Interviewer: What surface does this minibinder cover on its target, the bacterial DNA protection during starvation protein?

The target is: MSNFTAPGLSEGNAKQVIDILQERLTAYNDLHLILKHAHWNVVGPTFIGVHEMIDPEVDAIRANADDVAERIAALGGEPIGTPDSHAPGREPLQYPVNKGTVTQHLLALNEVYDKVITDSREADSALAELDPVTEDMFIGQIRAMEQFQWFIRAHLENGEGNLPDGE

The starting binder is: QSIEGMSLHEKFVYSAYALMKSLLMSENVNLTPEEVESYKAQAEQAKADNDLDRLMELFREAAAR

Here is the predicted structure of the unmutated complex.
């Protein structure tokens, strides 16, 4: 019934911030599962480097999810992380590769990072208006995800100098 | 040495080092075996120094060969 929010943040703004954060929490949970899926399913003579590259990314994305969930709670919300947040009726991130080569997985992961980063930048723009304190957390998270995506693009570009056609 | 205990920068270094290993194992690199071993040693030193910029510099050099 009675909820608290942070000082200087209206109840109406806090509700909007919580809704944005919940959407991002669900996206980060999707992303970390996709990263582990790729980690398990990448094959080929050079697979081990990509297999290992993904582990710190998974850990960073899980930390992002935890930070988002705890911010929801700090604002008086109830973070939702149960399987229901991934259940039918919601449109999860798409990942079309199962067992596949390094290139197949990296191209697919690049598309996933594009989507997550784009959506996170949209969330960041909304948070700048609603709660710059929460926006600050997202700025760091976006920069880290862009760094991880850069590693993926760097591998895809070796030998050609251009990003593969996959837009 | 647990990934969970790494700082974000250490995670970047770990990922970049793993990427370098993948590059050096690739049949696409135009490197002699001696050059591969030299790049491995330099990458190991950069990792030990926690030096992301150096690792990515080494990656770009090797990839351009």
């Amino acid at each position: 019934m009675s909820n608290f929010t942070a000082p200087g943040l209206s109840e109406g703004n806090a509700k909007q911030v919580i809704d944005i954060l919940q959407e991002r929490l669900t996206a980060y949970n999707d992303l970390h599962l996709i990263l582990k899926h790729a980690h398990w399913n990448v094959v080929g003579p050079t697979f081990i480097g990509v297999h290992e590259m993904i582990d710190p990314e998974v850990d960073a994305i899980r930390a992002n999810a935890d930070d988002v969930a705890e911010r929801i709670a700090a604002l008086g919300g109830e973070p939702i992380g149960t399987p229901d947040s991934h259940a039918p009726g919601r449109e999860p991130l798409q990942y079309p590769v199962n067992k596949g080569t390094v290139t197949q997985h990296l191209l697919a992961l690049n598309e996933v990072y594009d989507k997550v980063i784009t959506d996170s930048r949209e969330a960041d723009s909304a948070l700048a208006e609603l709660d710059p304190v929460t926006e600050d957390m997202f700025i760091g998270q976006i920069r880290a995800m862009e760094q991880f995506q850069w590693f993926i693009r760097a591998h895809l570009e070796n030998g050609e100098g251009n990003l593969p056609d996959g837009e | 040495q647990s990934i969970e205990g790494m700082s974000l920068h250490e995670k970047f270094v770990y990922s970049a080092y793993a990427l370098m290993k993948s590059l050096l194992m690739s049949e696409n690199v135009n490197l002699t075996p001696e050059e591969v071993e030299s790049y491995k040693a330099q990458a190991e030193q950069a990792k030990a120094d926690n030096d992301l910029d150096r690792l990515m510099e080494l990656f770009r050099e090797a990839a351009a060969r």

Designer: It covers two helical stretches of the target. One presents acidic Glu52 and Asp59 around Met53 and Pro56, and the other presents aromatic Phe148, Trp150, Phe151 and His155. All structures and outcomes here are computed, not measured. Each candidate is compared with the parent, the best design so far.

Interviewer: Take the binder swaps K11S+S22L: gain, loss, or wash?

Designer: A large predicted loss, with no reliable pose. In the parent, Lys11 forms a salt bridge with target Asp59, and Ser22 hydrogen-bonds to target His155 and the Thr46 backbone. Losing either role could explain it.

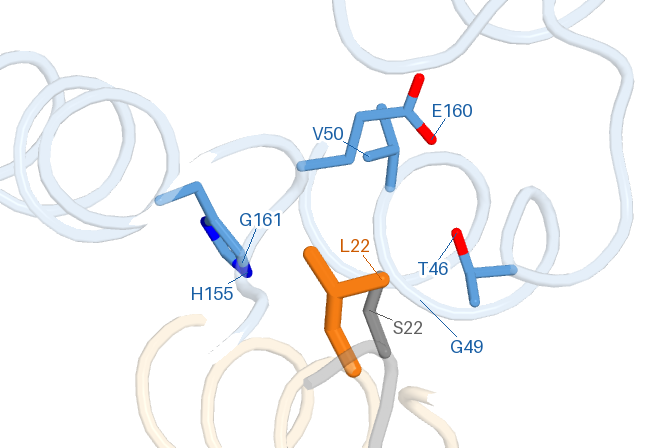
S22L near target Thr46, Gly49 and His155, with the old side chain gray, the new one orange and target residues blue. The close-ups each come from a single predicted structure, whose polar contacts are dashed; the description keeps to bonds found in a majority of the models.

Interviewer: L19V: good idea or bad idea for binding?

Designer: Neither, really; predicted binding holds steady, so the parent stays. Valine keeps leucine's contacts with target Phe151 and His155 and adds Met53, apparently doing the same hydrophobic job.

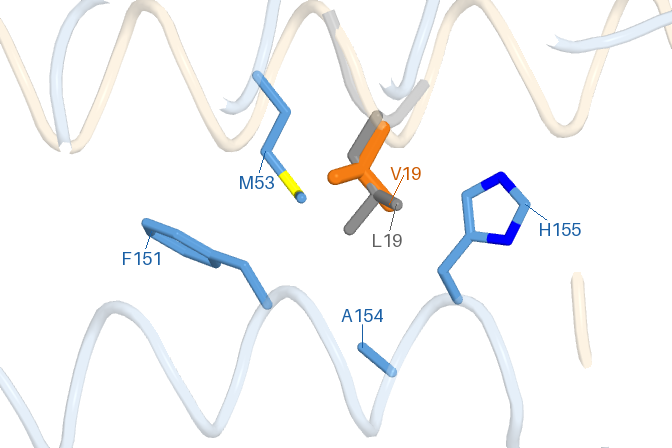
L19V near target Met53, Phe151 and His155.

Interviewer: Does I3K+L19Q+L52Q improve binding?

Designer: No, predicted binding is far worse, and placement is uncertain. Binder Ile3 normally rests against target Asp55, Pro56 and Asp59, while both leucines touch target Phe151. Polar replacements probably undermine that packing.

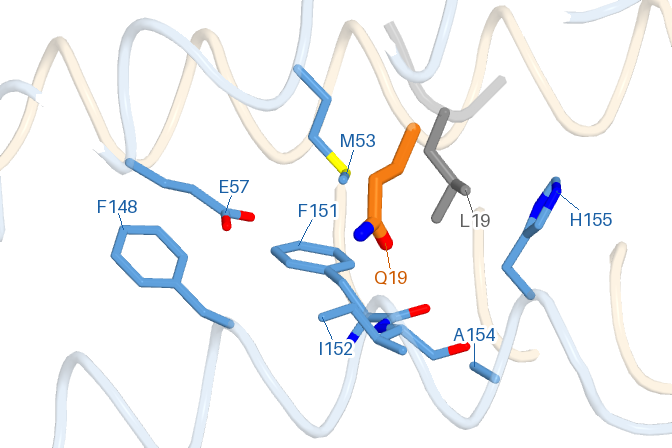
L19Q near target Met53, Phe151 and His155.

Interviewer: Quick check on K11D+K21N+S26T: gain, loss, or wash?

Designer: A heavy predicted loss, without a dependable pose. The swaps remove the lysines pairing with target Asp59 and Glu52, and the new aspartate may repel Asp59. Binder Ser26 only grazes target Thr46 beforehand.

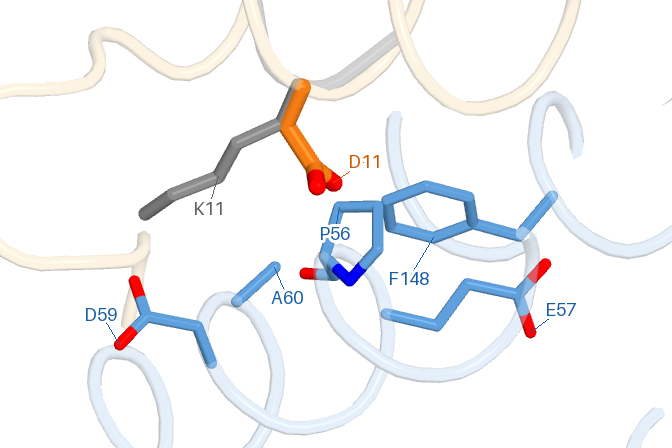
K11D laid onto the parent's pose, near target Pro56 and Asp59.

Interviewer: Is S15A+A63Q a good idea?

Designer: Yes, predicted affinity rises, and this becomes the parent. Binder Ala15 gives up serine's hydrogen bond to the target's Met53 backbone but still touches Phe151. Binder Gln63 bonds to the backbone of target Ala154, His155 and Glu157, where alanine has no lasting contact. Either swap could be responsible.

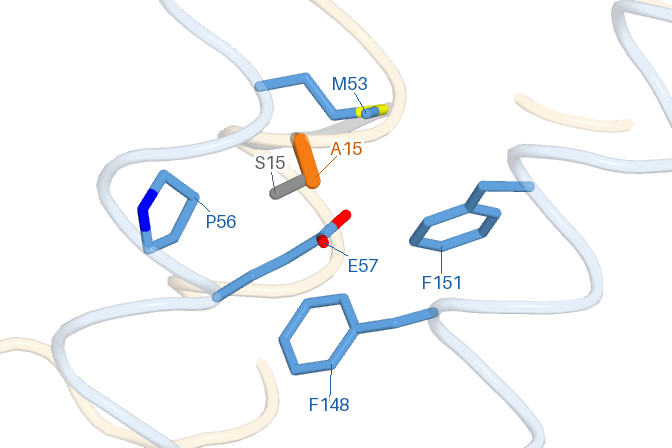
S15A near target Met53 and Phe151.

Interviewer: Does F59V improve binding?

Designer: No, it's predicted to be roughly neutral and isn't kept. Valine loses the ring's contacts with target Ala154 and His155, suggesting that packing adds little, though other contacts shift too.

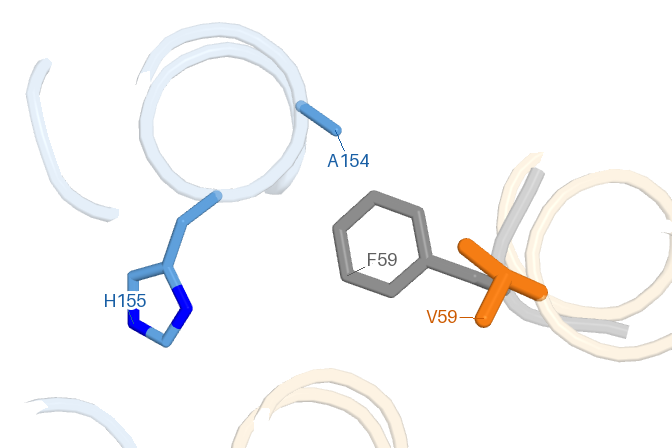
F59V near target Ala154 and His155.

Interviewer: F12V+M56V: gain, loss, or wash?

Designer: A predicted loss. Binder Phe12 spans target Ala144, Gln147, Phe148 and Phe151, whereas valine reaches only Gln147 and Phe148. Binder Val56 retains methionine's contacts with target Trp150 and Phe151. That points toward the missing ring, without isolating it.

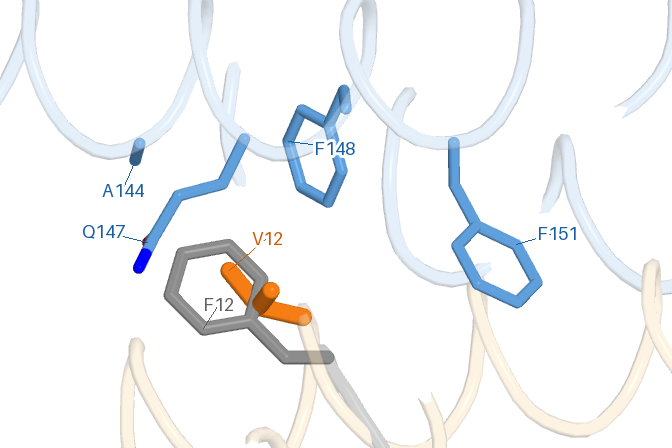
F12V near target Ala144, Gln147, Phe148 and Phe151.

Interviewer: K11R: good idea or bad?

Designer: Bad; predicted binding drops sharply, and no clear pose emerges. Arginine keeps the charge, so lysine's fit against target Pro56 and Asp59 probably also depends on shape, which a broad guanidinium group changes.

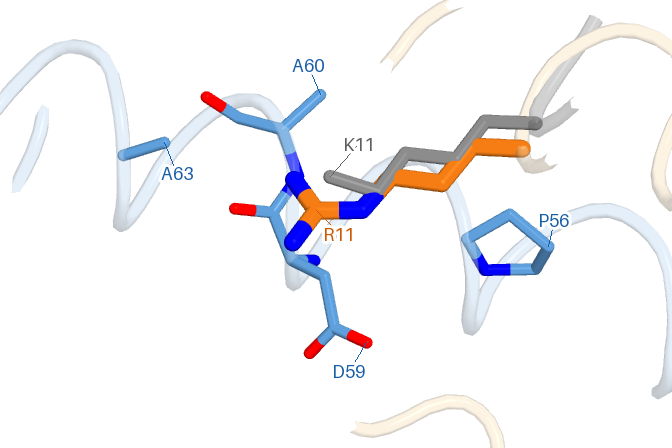
K11R near target Pro56 and Asp59.

Interviewer: Does F59Q improve binding?

Designer: Yes, in the prediction, making this the new parent. Phenylalanine's packing against target Ala154 and His155 gives way to a hydrogen bond with the Ala154 backbone. An amide may suit exposed backbone near this helix end, offering something valine cannot.

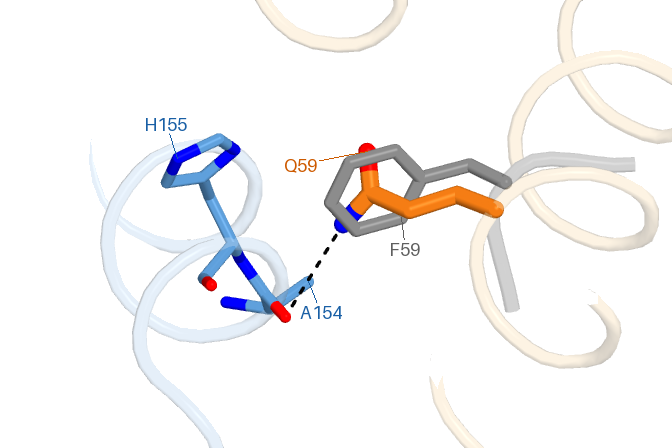
F59Q near target Ala154 and His155.

Interviewer: Quick check on L19I+L52M: gain, loss, or wash?

Designer: A large predicted loss, with placement unresolved. Both parent leucines touch target Phe151, and binder Leu19 also meets target Met53 and His155. The contacts don't explain such a drop from mild swaps, especially with valine tolerated at 19.

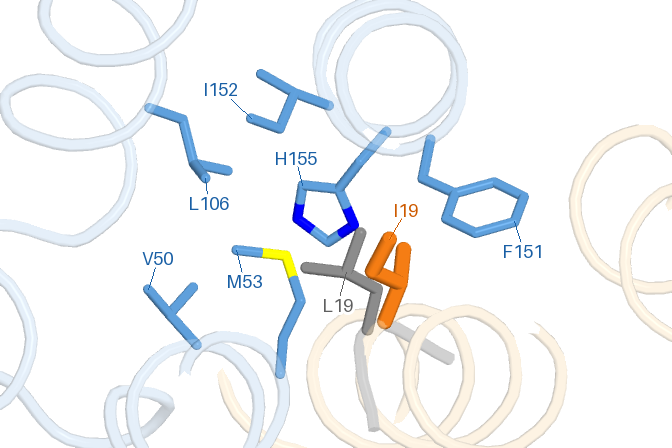
L19I laid onto the parent's pose, near target Met53, Phe151 and His155.

Interviewer: L19F+M25N+M56W: good idea or bad?

Designer: Bad; modelled binding falls steeply, leaving no trustworthy pose. Larger rings may crowd target Phe151, which binder Leu19 and Met56 already touch. Asparagine may also forfeit methionine's packing against target Thr46 and Ile48.

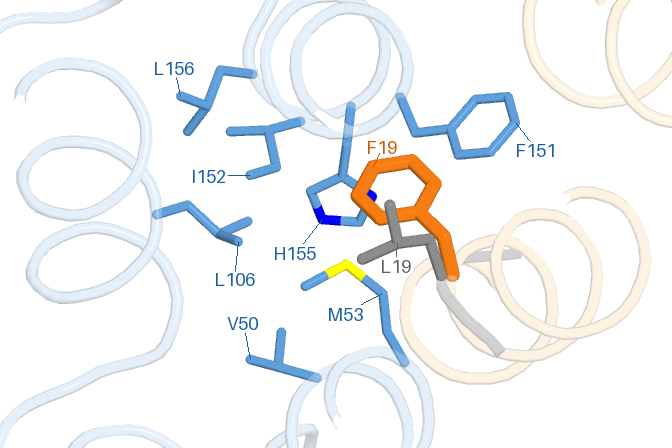
L19F laid onto the parent's pose, near target Met53, Phe151 and His155.

Interviewer: Does K11L+A15Q improve binding?

Designer: No, it's predicted to be far worse, with no settled arrangement. Leucine cannot keep the salt bridge to target Asp59, and glutamine may be too large where alanine nestles against target Met53, Phe148 and Phe151.

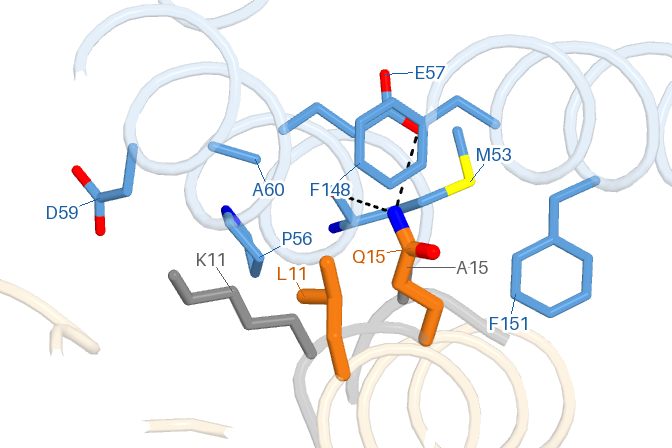
K11L+A15Q near target Met53, Asp59 and Phe151.

Interviewer: V29I: gain, loss, or wash?

Designer: A predicted wash, so valine stays. Neither side chain makes lasting contact with the target from this binder loop.

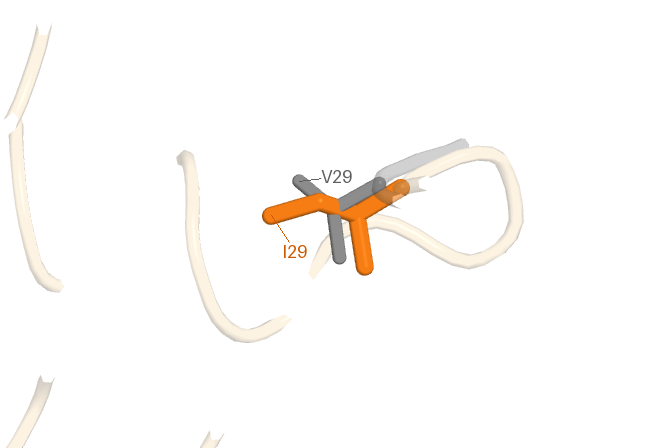
V29I, with no target residue close enough to draw.

Interviewer: H9N+A18S+Q63A: good idea or bad?

Designer: Good; computed affinity rises, and all three carry forward. Binder position 9 has no steady contact either way, and Ser18 touches target Gly49, Glu52 and Met53 just as alanine does. Binder Ala63 trades glutamine's backbone hydrogen bonds for packing against target Asn158. These contacts leave the gain unexplained.

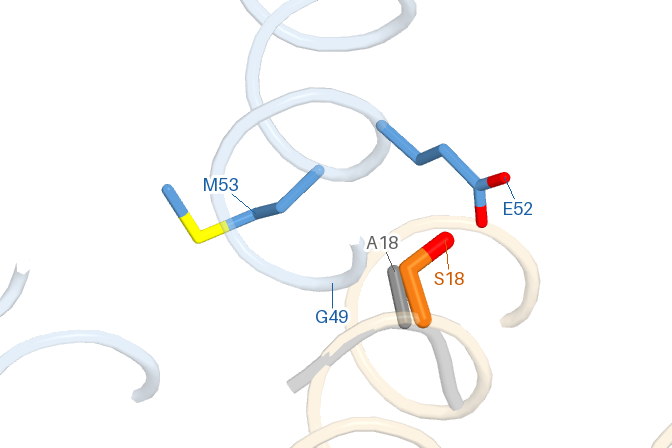
A18S near target Gly49, Glu52 and Met53.

Interviewer: Does S18L+S26R improve binding?

Designer: No, predicted binding is much worse, and the pose is uncertain. Binder Ser18 lies against target Gly49, Glu52 and Met53, probably leaving little room for leucine. Arginine could also interfere where binder Ser26 brushes target Thr46 and Glu160.

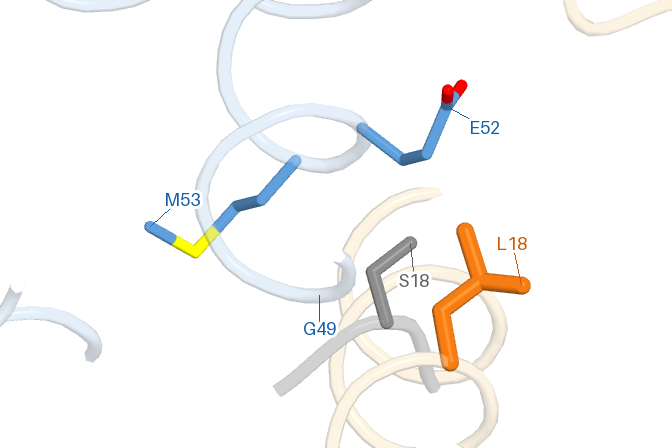
S18L near target Gly49, Glu52 and Met53.

Interviewer: L19G+L52Q: gain, loss, or wash?

Designer: A large predicted loss, without a reliable placement. Both leucines cover target Phe151, and binder Leu19 also reaches target Val50, Met53 and His155. The swaps likely strip that hydrophobic cover, and glycine may loosen the binder's first helix.

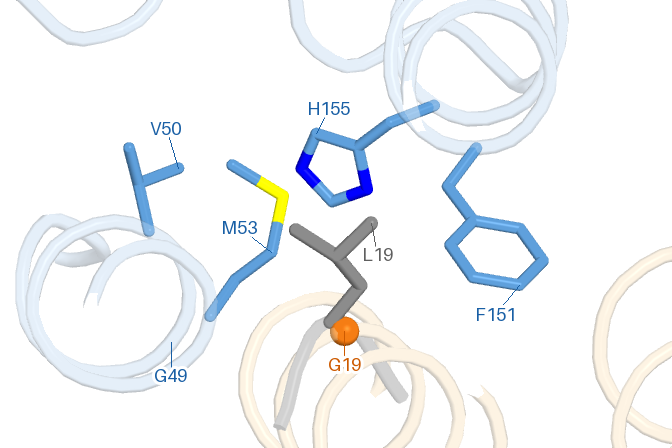
L19G laid onto the parent's pose, near target Val50, Met53 and Phe151.

Interviewer: I3M: good idea or bad?

Designer: Bad; expected binding drops sharply, with no convincing pose. From a binder loop, isoleucine leans on target Asp55, Pro56 and Asp59. Its branched shape may matter, though the contacts don't explain so large an effect.

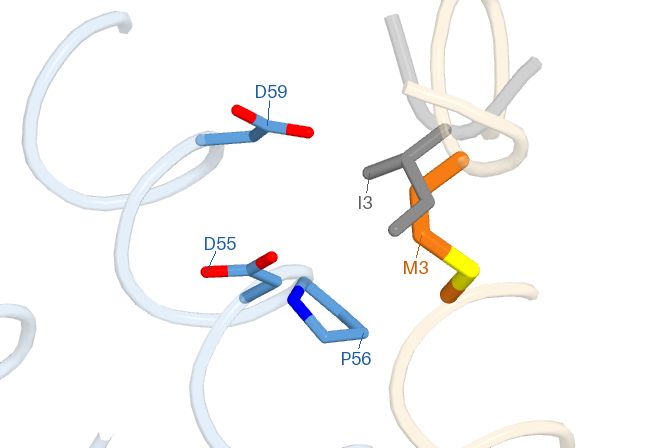
I3M near target Asp55, Pro56 and Asp59.

Interviewer: Does K11R+A16I+S18Y improve binding?

Designer: No, the prediction is far worse and the pose unresolved. K11R already does badly alone, beside target Asp59. Isoleucine adds bulk where alanine skims target Phe151, and tyrosine may not fit serine's place against target Gly49.

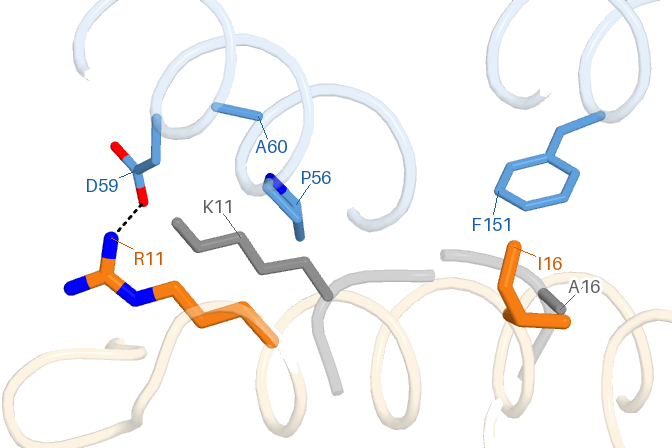
K11R+A16I near target Pro56, Asp59 and Phe151.

Interviewer: Quick check on S18A: gain, loss, or wash?

Designer: A predicted wash, so serine stays. Both residues touch target Gly49, Glu52 and Met53. The hydroxyl seems dispensable, suggesting the earlier gain owes more to H9N, Q63A or both.

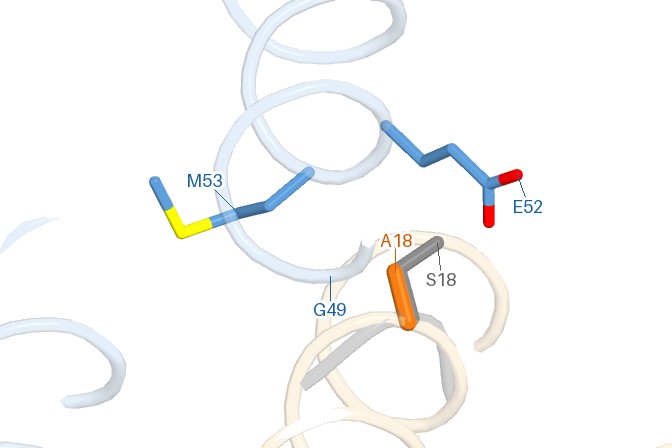
S18A near target Gly49, Glu52 and Met53.

Interviewer: Which design comes out best overall?

Designer: The one carrying H9N+S15A+A18S+F59Q, with position 63 back at alanine. It is predicted to bind far better than the start, with a confidently modelled interface.

Its sequence is: QSIEGMSLNEKFVYAAYSLMKSLLMSENVNLTPEEVESYKAQAEQAKADNDLDRLMELQREAAAR

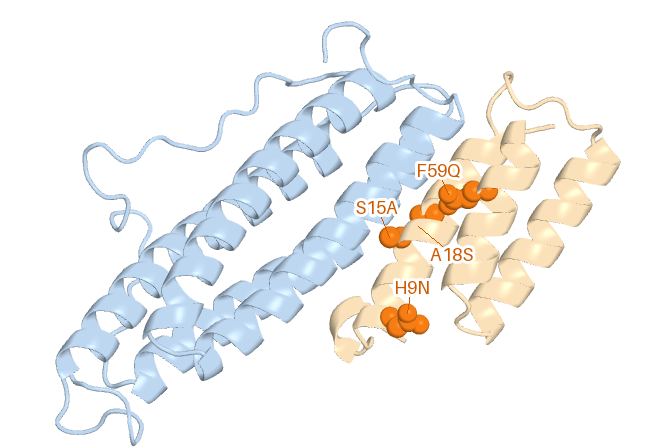
The final complex, with the target pale blue, the binder pale orange and side chains that differ from the start as orange spheres.

Interviewer: What does this target want from a binder?

Designer: The predictions favor hydrophobic cover over target Phe151, supplied by binder Phe12, Leu19, Leu52 and Met56, with valine tolerated at 19. They favor small residues facing target Met53: alanine at binder position 15, and alanine or serine at 18.

Along the acidic stretch, binder Lys11 and Lys21 pair with target Asp59 and Glu52 respectively, while binder Ile3 and Tyr14 rest on target Pro56. Binder Ser22 hydrogen-bonds to the backbone of target Thr46 and Gly49. Glutamine is favored at binder position 59, although its hydrogen bond isn't among the final contacts.

The clearest swaps to avoid are K11R and I3M, each conservative in appearance yet very costly alone in the predictions. Combined swaps also argue, less directly, against bulk at binder positions 15 and 18, shrinking Phe12, or making the leucines over target Phe151 polar.